Shaping a helical minibinder to the surface of a RelE/ParE toxin

The surface covered by the binder lay mainly along two helices near the C-terminus of the target, a bacterial RelE/ParE family toxin from a type II toxin-antitoxin system. It extended onto neighbouring strands and loops and a short helix near the N-terminus. The binder was an 85-residue protein with three helices. All structures and effects on binding described here were computed, and none was measured.

Target sequence: MRRVFKTRTFTRSMKKAGLTDAALCAAVEEMHQGLVDADLGGDVVKKRVALPGQGKRGGARTIVATKMAGRWFFLYGFSKNERSNIDKDELRVLQEVARELLGFDDRQLAIALAAGEIVEICDGDDKA

Starting binder sequence: QKKKKKEYKEMLNDFLDLLTLVKEPILEEEGNEEGKDKKKKLKKLKKKLKEYIKEYIEARAEGDEEKAEKAFEEFMKLFKELRKQ

The predicted pose of the binder on its target:
């Protein structure tokens, strides 16, 4: 079962970009099929996501914590115009964050969700 | 550059808040002296991590790469200790 989350950091970093949850869900489907733009190590990947009116080439770059199955956490994002890449110190922090988030049990997920520190998306409409 | 520095500081603090938040309710549920001690340790650890974040960001803004590297290594050392709490 697939579960997808956005952190508050990600939401803040992509505030101006007009990035939709639908675009993020499509990106997760691609990542589930093994399509990432870079494997950064430590269960952290870089994935391009299309912005409204632009293709993936001109869109957002997202940093995602995932073991490529089960859970995906969008941690941080930036546009090509803002910066070319994240730096070494940022990556080390993001890798440690990924370790913690991917290790959350259901109780810790529920606490983070209830506090608004993460938001679940792509949970679909499971109505019969 | 000042805008980038502010965003970087916010990113570090956001993740620190997230990772400590999920631990606090669990420690409160213990309701005994060990739980109270662990909660105090978590609060001290979080405070110290925030101090290193500030030191790191300030050193980077000053262009003091040696000081920034030292502060970041101390931050990472303690940040990894969150797993033990």
């Amino acid at each position: 079962m697939r579960r997808v989350f956005k952190t508050r950091t990600f939401t803040r970093s992509m505030k101006k970009a007009g990035l939709t949850d639908a675009a993020l869900c499509a990106a997760v489907e691609e990542m589930h099929q093994g399509l990432v733009d870079a494997d950064l190590g430590g269960d952290v990947v870089k994935k391009r996501v299309a912005l409204p009116g632009q293709g993936k080439r001109g869109g957002a770059r997202t940093i995602v914590a995932t073991k490529m199955a089960g859970r995906w956490f969008f941690l941080y994002g930036f546009s090509k115009n803002e910066r070319s890449n994240i730096d070494k110190d940022e990556l080390r922090v993001l890798q440690e964050v990924a370790r913690e988030l991917l290790g959350f049990d259901d109780r810790q997920l529920a606490i983070a969700l209830a506090a608004g520190e993460i938001v679940e998306i792509c949970d679909g409409d499971d109505k019969a | 550059q000042k805008k980038k520095k502010k965003e970087y500081k916010e990113m570090l603090n956001d993740f620190l808040d997230l990772l400590t938040l999920v631990k606090e309710p669990i420690l409160e549920e213990e309701g005994n002296e060990e739980g109270k001690d662990k909660k105090k340790k978590l609060k001290k650890l979080k405070k110290k991590l925030k101090e290193y974040i500030k030191e790191y960001i300030e050193a980077r803004a000053e262009g003091d790469e040696e000081k920034a590297e030292k502060a970041f290594e101390e931050f990472m050392k303690l940040f990894k200790e969150l797993r033990k709490q």

The binder's first helix ran along a largely nonpolar strip that included the target's Val93, Leu94, Val97, Leu101, Phe104 and Ile111. Its third helix faced the target's Arg92 and Glu96, and its second reached Asp87 and Asp89. Each variant carried two swaps in the binder and was compared with the best design so far.

The first variant combined Phe15Gln with Phe79Trp, and its predicted affinity was much lower. In the first helix, Phe15 had reached the target's Thr7, Thr9, Leu75, Leu94 and Val97. Glutamine lay against Val93, Leu94 and Val97 but no longer reached the threonines or Leu75. In the third helix, Trp79 kept the contact with the target's Glu96 and lost Val97. Both swaps gave up packing, so either could have contributed, and the starting design was retained.

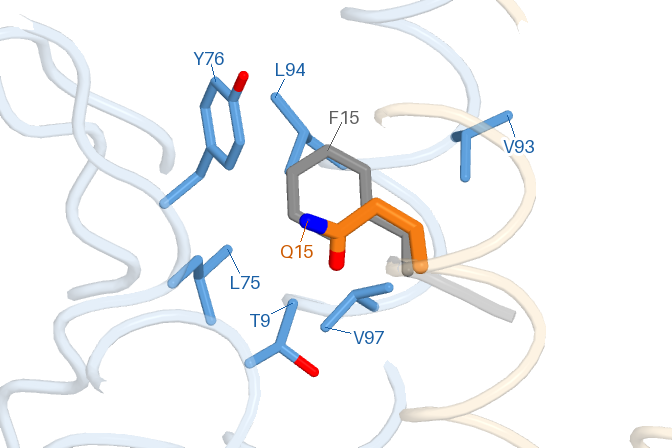
Phe15Gln near the target's Thr9, Leu75, Leu94 and Val97, with the old binder laid onto the new pose, the old side chain gray, the new one orange and target residues blue. Here and below, any dashes link polar atoms that lie close in one sampled model; some don't hold up in repeat predictions, and the text doesn't count them.

Leu18Phe and Pro25Ile, both in the first helix, were together predicted to strengthen binding. Leu18 had touched the target's Leu101, Glu117 and Ile118, and the larger ring kept these neighbours while adding Phe104 and Ala112. Ile25 met the target's Ile111 just as proline had, but isoleucine has the backbone NH that proline lacks and generally suits a helix better. Fuller packing and a more regular helix were both plausible explanations. This variant became the best design so far, and both swaps were carried forward.

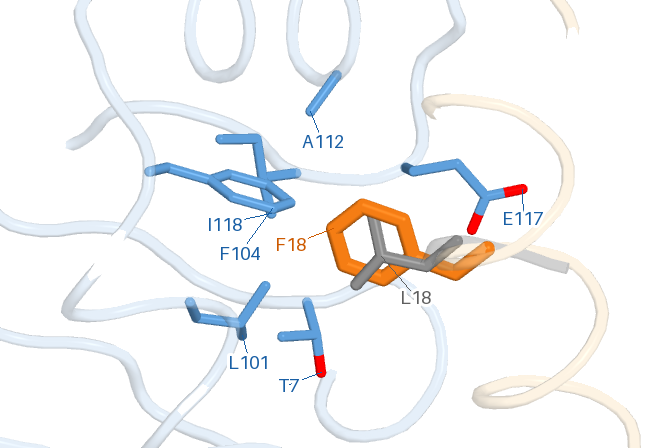
Leu18Phe among the target's Leu101, Phe104, Ala112, Glu117 and Ile118.

With Asp14Glu and Phe15Asn, the design was a much poorer predicted binder. Asp14 had formed salt bridges with the target's Arg8 and Arg12, whereas Glu14 found no lasting partner. Asn15 hydrogen-bonded to the target's Glu117 but gave up the ring's packing, and the whole binder shifted on the surface. A small polar amide was probably a poor substitute for a broad nonpolar face, and the variant was set aside.

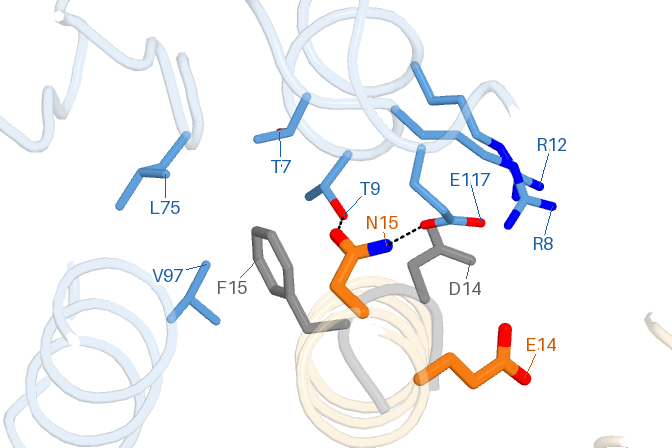
Phe15Asn and Asp14Glu with the target's Thr7, Arg8, Arg12, Leu75, Val97 and Glu117.

Predicted affinity was much lower after Met11Glu and Ile25Phe. The variant could not be placed reliably on the target, so only the old contacts offered clues. Met11 had rested against the target's Thr9, Tyr76 and Glu90, and a glutamate there would have brought a negative charge close to that of Glu90. Crowding between Phe25 and the target's Ile111 was another possibility. Neither swap was kept.

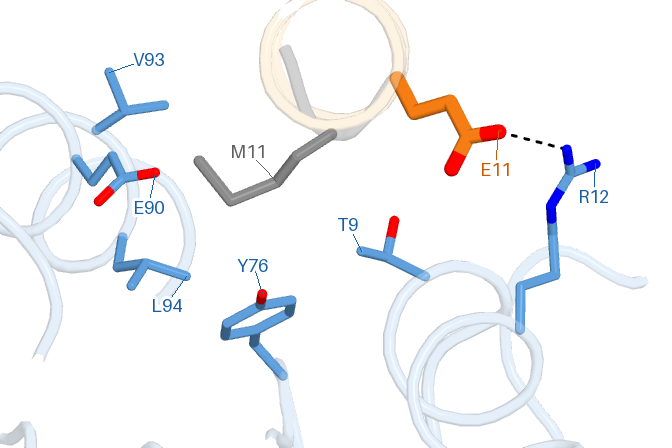
Met11Glu beside the target's Thr9, Tyr76, Glu90, Val93 and Leu94.

Two swaps in the third helix, Glu73Asp and Met76Asp, were predicted to weaken binding. Asp73 preserved the salt bridge to the target's Arg92. Met76 had lain against the target's Arg92 and Glu96; Asp76 paired with the arginine but also sat near the like charge of Glu96. The binder's Phe79 lost touch with the target's Val97 as well. The added salt bridge apparently did not repay the lost packing and the repulsion, and the variant was dropped.

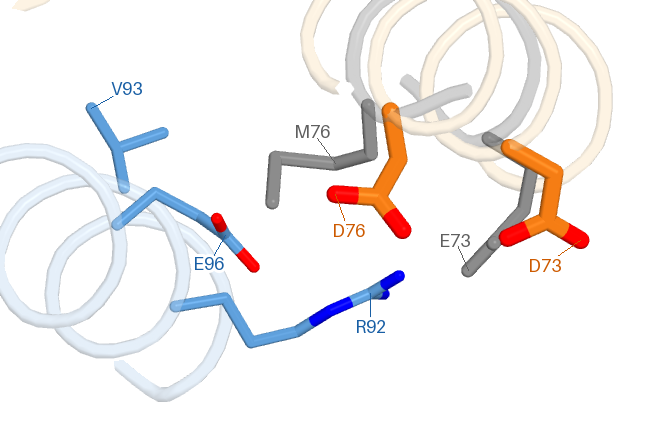
Met76Asp and Glu73Asp facing the target's Arg92, Val93 and Glu96.

Glu10Leu with Lys80Arg left predicted affinity about the same. Glu10 had only grazed the target's Arg12, while leucine settled against Arg12 and Ser13. Arg80 kept the lysine's contact with the target's Glu96 and added a salt bridge to it, but also approached the positive Arg92. Gains and losses may have cancelled, and the best design so far stayed unchanged.

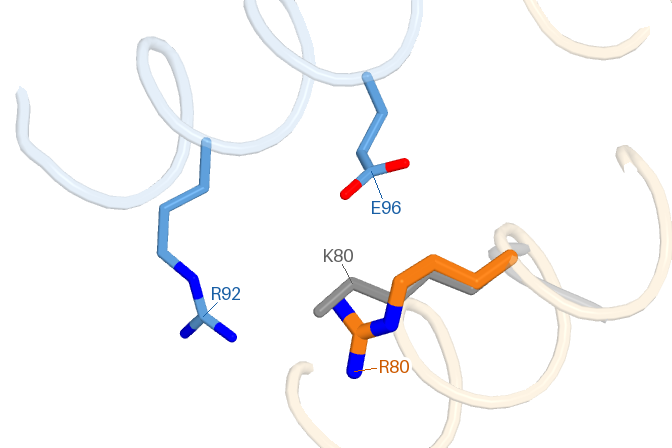
Lys80Arg near the target's Arg92 and Glu96.

The variant carrying Glu10Tyr and Met76Arg was a far poorer predicted binder. No dependable arrangement of the complex emerged. Position 10 had made little contact and had accepted leucine, which cast more suspicion on position 76. An arginine there would have replaced methionine's neutral packing with a positive charge beside the target's Arg92. This remained an inference, and both swaps were discarded.

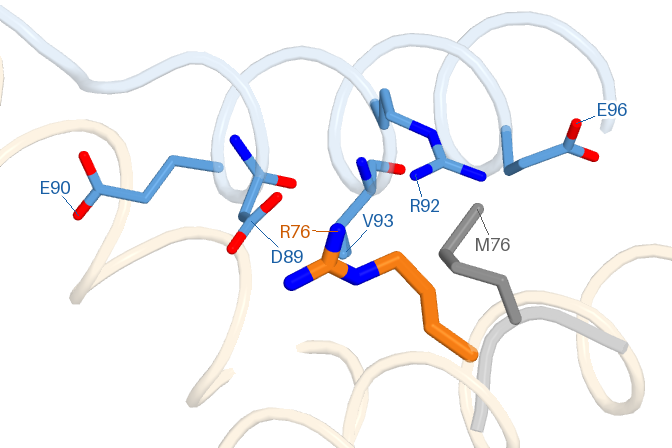
Met76Arg near the target's Arg92, Val93 and Glu96, with the variant laid onto the earlier design's pose.

Lys3Gly and Val22Asp were predicted to weaken binding greatly. Glycine removed a positive charge from near the target's Lys16, which should have done little harm, although glycine also tends to loosen helices. Val22 had nestled among the target's Phe104, Gln108, Ile111 and Ala112. Asp22 hydrogen-bonded to Gln108 and still touched Ile111, but lost Phe104 and Ala112. Placing a carboxylate in this mostly nonpolar hollow was the likelier cost, and the variant was not retained.

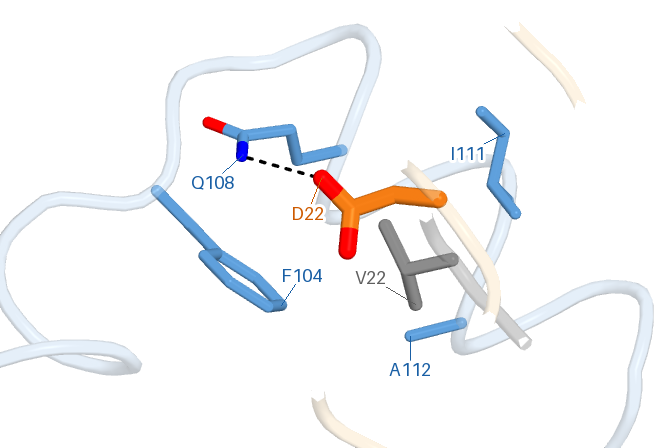
Val22Asp among the target's Phe104, Gln108, Ile111 and Ala112.

When Tyr8Met was paired with Phe15Asn, predicted affinity was much lower. Tyr8 had touched the target's Asp89 and Glu90 and hydrogen-bonded to the backbone of Glu90; methionine kept only the packing against Glu90. Of the target residues that had surrounded Phe15, asparagine reached only Val97. This variant was also dropped. Losing the ring at position 15 had now coincided with a large predicted loss alongside several different partner swaps, which suggested that the ring itself mattered.

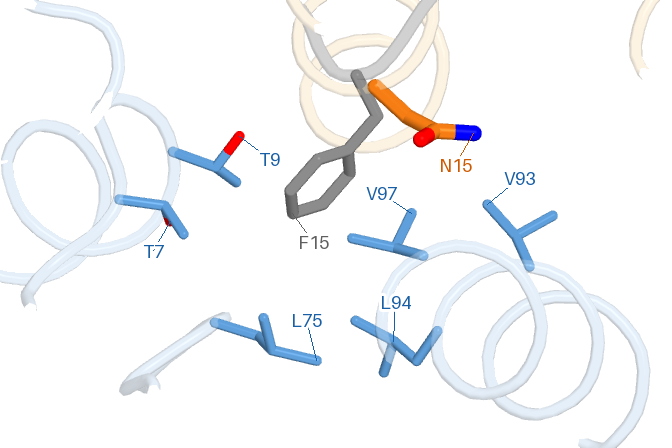
Phe15Asn with the target's Thr7, Thr9, Leu75, Leu94 and Val97.

Phe72Leu and Met76Glu made the design a poorer predicted binder. In the third helix, Phe72 had covered the target's Asp89, Arg92 and Val93, and the smaller leucine fell short of Val93. Glu76 exchanged methionine's packing for a salt bridge to the target's Arg92, while the binder's Glu73 lost its own bridge to that residue. The new ion pair thus seemed merely to displace an old one, at the expense of nonpolar contact. The swaps were not carried forward.

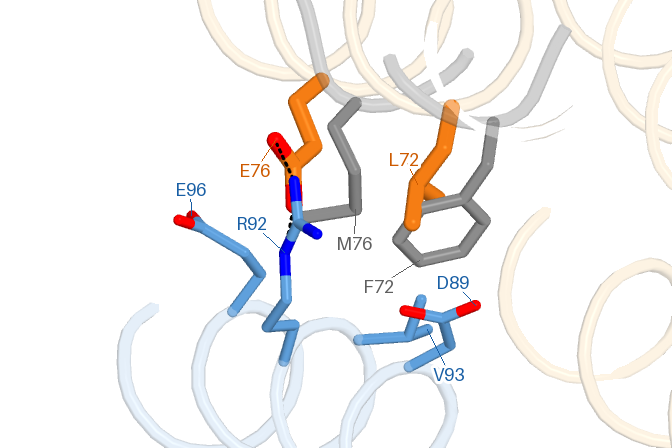
Phe72Leu and Met76Glu facing the target's Asp89, Arg92, Val93 and Glu96.

Predicted affinity was higher with Phe15Tyr and Arg83Asn. Tyr15 kept all the packing of phenylalanine, and gained hydrogen bonds to the target's Thr7 and to the backbone of Leu75. A hydroxyl at the tip of the ring suited a site with nonpolar walls and polar groups at its far end. In the third helix, Asn83 gave up arginine's salt bridges to the target's Glu96 and Glu100, but hydrogen-bonded to Glu96, still touched Glu100 and escaped the like charge of Arg99. The share due to each swap could not be separated. Both were kept, and this variant became the best design so far.

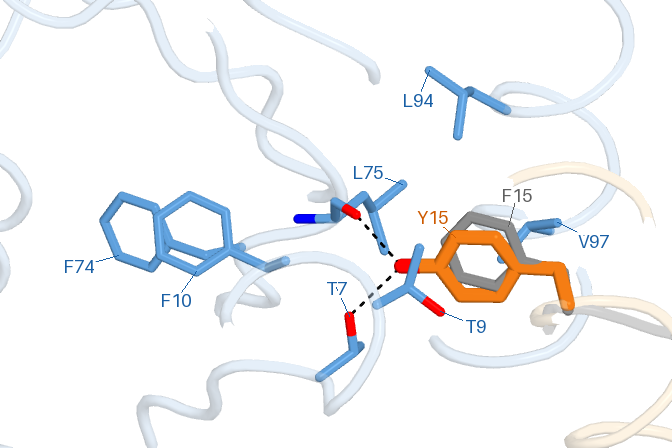
Phe15Tyr among the target's Thr7, Thr9, Leu75, Leu94 and Val97.

Asp14Glu and Glu69Arg had no clear effect on predicted binding. Like the aspartate, Glu14 touched the target's Thr9 and formed a salt bridge with Arg12, and it added a hydrogen bond to Thr9. Position 69, in the third helix, made no persistent contact before or after. The variant was not adopted, but it suggested that either acidic residue could serve at position 14.

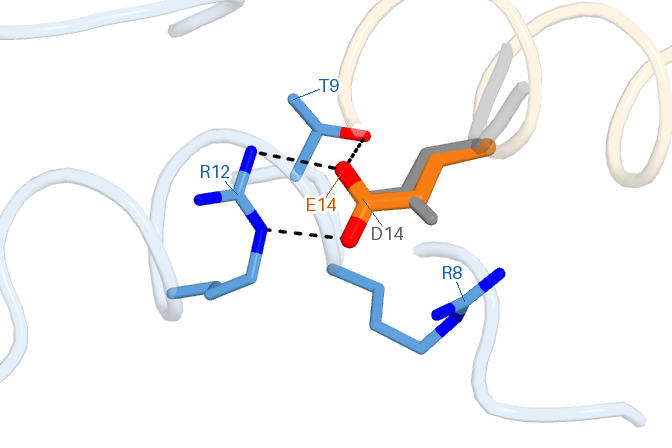
Asp14Glu beside the target's Arg8, Thr9 and Arg12.

A much poorer predicted binder resulted from Leu21Pro and Val22Tyr. Position 21 only brushed the target's Glu117 in either form, but a proline could have distorted the first helix. Tyr22 kept valine's neighbours and hydrogen-bonded to the target's Gln108, yet the binder's nearby Phe18 lost the target's Phe104 and Ala112. Either a bent helix or an oversized side chain might have eased that ring away from the surface. Both swaps were rejected.

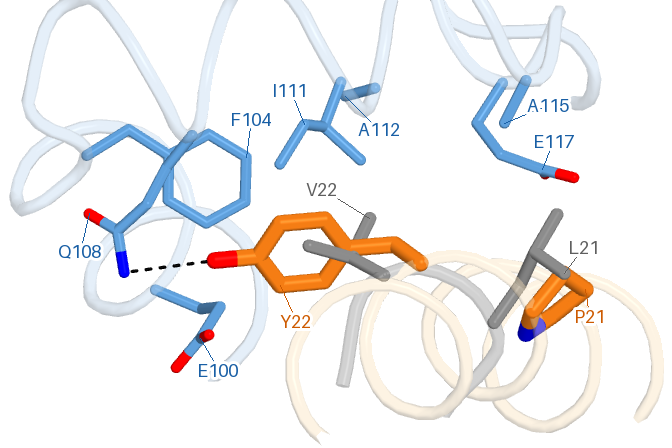
Val22Tyr and Leu21Pro near the target's Phe104, Gln108, Ile111, Ala112 and Glu117.

Glu7Tyr together with Tyr15Val was predicted to weaken binding. Tyr7 removed a negative charge from near the target's Glu82 and lay against the target's Glu82 and Arg83. Val15, however, touched only the target's Val97 and made neither of tyrosine's hydrogen bonds. The binder's Phe18 and Leu19 also lost contact with the target's Phe104. Being nonpolar was apparently not enough at position 15 without the reach of a ring, and the best design so far was retained.

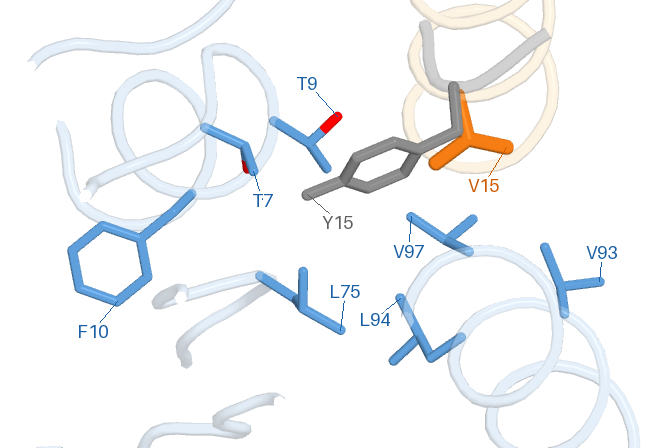
Tyr15Val with the target's Thr7, Thr9, Leu75, Leu94 and Val97.

After Lys4Asp and Leu19Phe, predicted affinity was essentially unchanged. Asp4 relieved a like-charge approach to the target's Arg83 but made only glancing contact. Phe19 added the target's Val97 and Leu101 to leucine's contacts with Glu100 and Phe104, while the binder's Tyr15 lost the target's Leu94. The contacts did not clearly explain why the broader packing brought no benefit, and the variant was not taken forward.

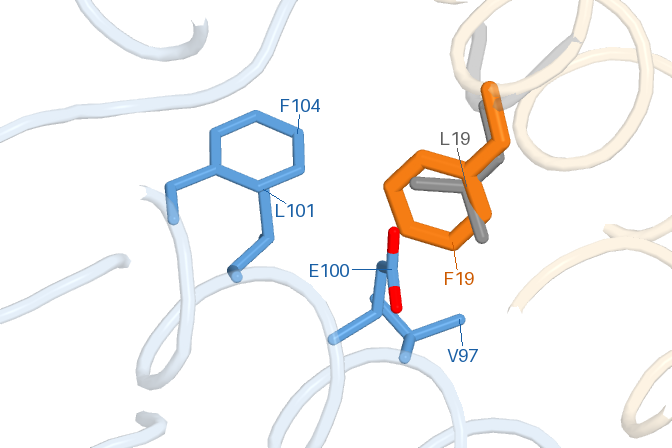
Leu19Phe against the target's Val97, Glu100, Leu101 and Phe104.

The variant with Tyr8Phe and Leu12Gly was about as good a predicted binder as the best design so far. Gly12 lost leucine's contact with the target's Val93, but Phe8 reached that valine while staying against Glu90. One side chain may have covered for the other, so the result did not show that Leu12 could be removed on its own. Neither swap was adopted.

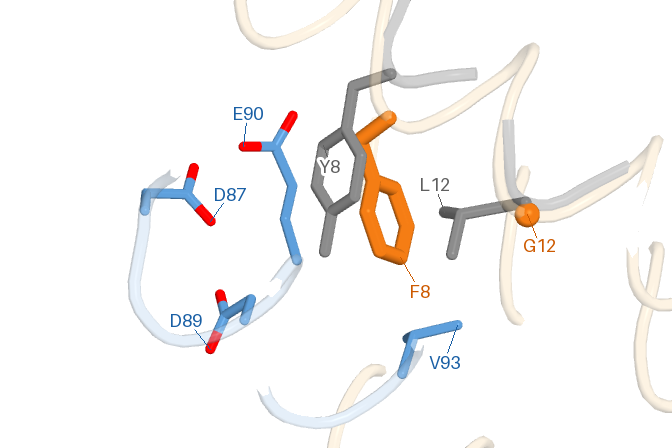
Tyr8Phe and Leu12Gly near the target's Asp89, Glu90 and Val93.

Predicted affinity was lower with Asp14Glu and Tyr15Asn. Glu14 only skimmed the target's Thr9 and Arg12, without the salt bridge. Asn15 touched the target's Val93 and Val97 but lost the hydrogen bonds and the deeper packing, and the binder's Phe18 drew away from the target's Phe104 and Ala112. Since Asp14Glu had been tolerated while Tyr15 was present, the missing ring was the more probable cause. The variant was set aside.

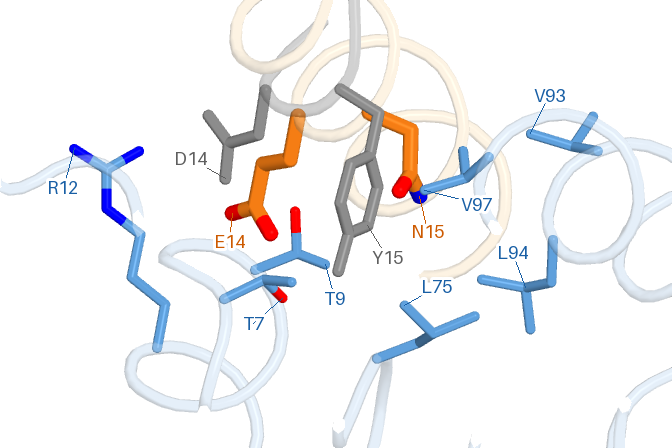
Tyr15Asn and Asp14Glu with the target's Thr7, Thr9, Arg12, Leu75, Val93 and Val97.

The best design overall therefore carried Phe15Tyr, Leu18Phe, Pro25Ile and Arg83Asn. It was a far better predicted binder than the starting design, and its interface was modelled with confidence.

Final binder sequence: QKKKKKEYKEMLNDYLDFLTLVKEIILEEEGNEEGKDKKKKLKKLKKKLKEYIKEYIEARAEGDEEKAEKAFEEFMKLFKELNKQ

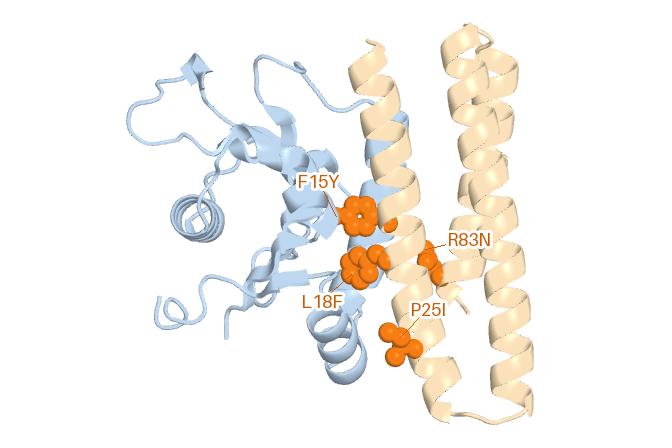
The whole final complex, with the target pale blue, the binder pale orange and the side chains that differ from the start shown as orange spheres.

Because swaps always came in pairs, the preferences at single positions remained inferences. The predictions favored a row of well-fitted side chains along the binder's first helix. The clearest need was an aromatic ring at position 15, with tyrosine able both to cover the target's Leu94 and Val97 and to hydrogen-bond to Thr7 and the Leu75 backbone. Beside it, the favored design had methionine at 11, an acidic residue at 14 for the target's Arg12, phenylalanine at 18 reaching the target's Leu101 and Phe104, a compact valine at 22, and isoleucine at 25 against the target's Ile111.

On the third helix, the predictions favored uncharged packing from Phe72, Met76 and Phe79, even though the target's Arg92 and Glu96 lay opposite, with Glu73 supplying the salt bridge and a neutral asparagine serving at 83. They disfavored variants with a small or non-aromatic residue at 15, a charge at 11, 22 or 76, or proline at 21 combined with a bulky ring at 22. New salt bridges and hydrogen bonds were predicted to be poor compensation for lost nonpolar packing on this surface.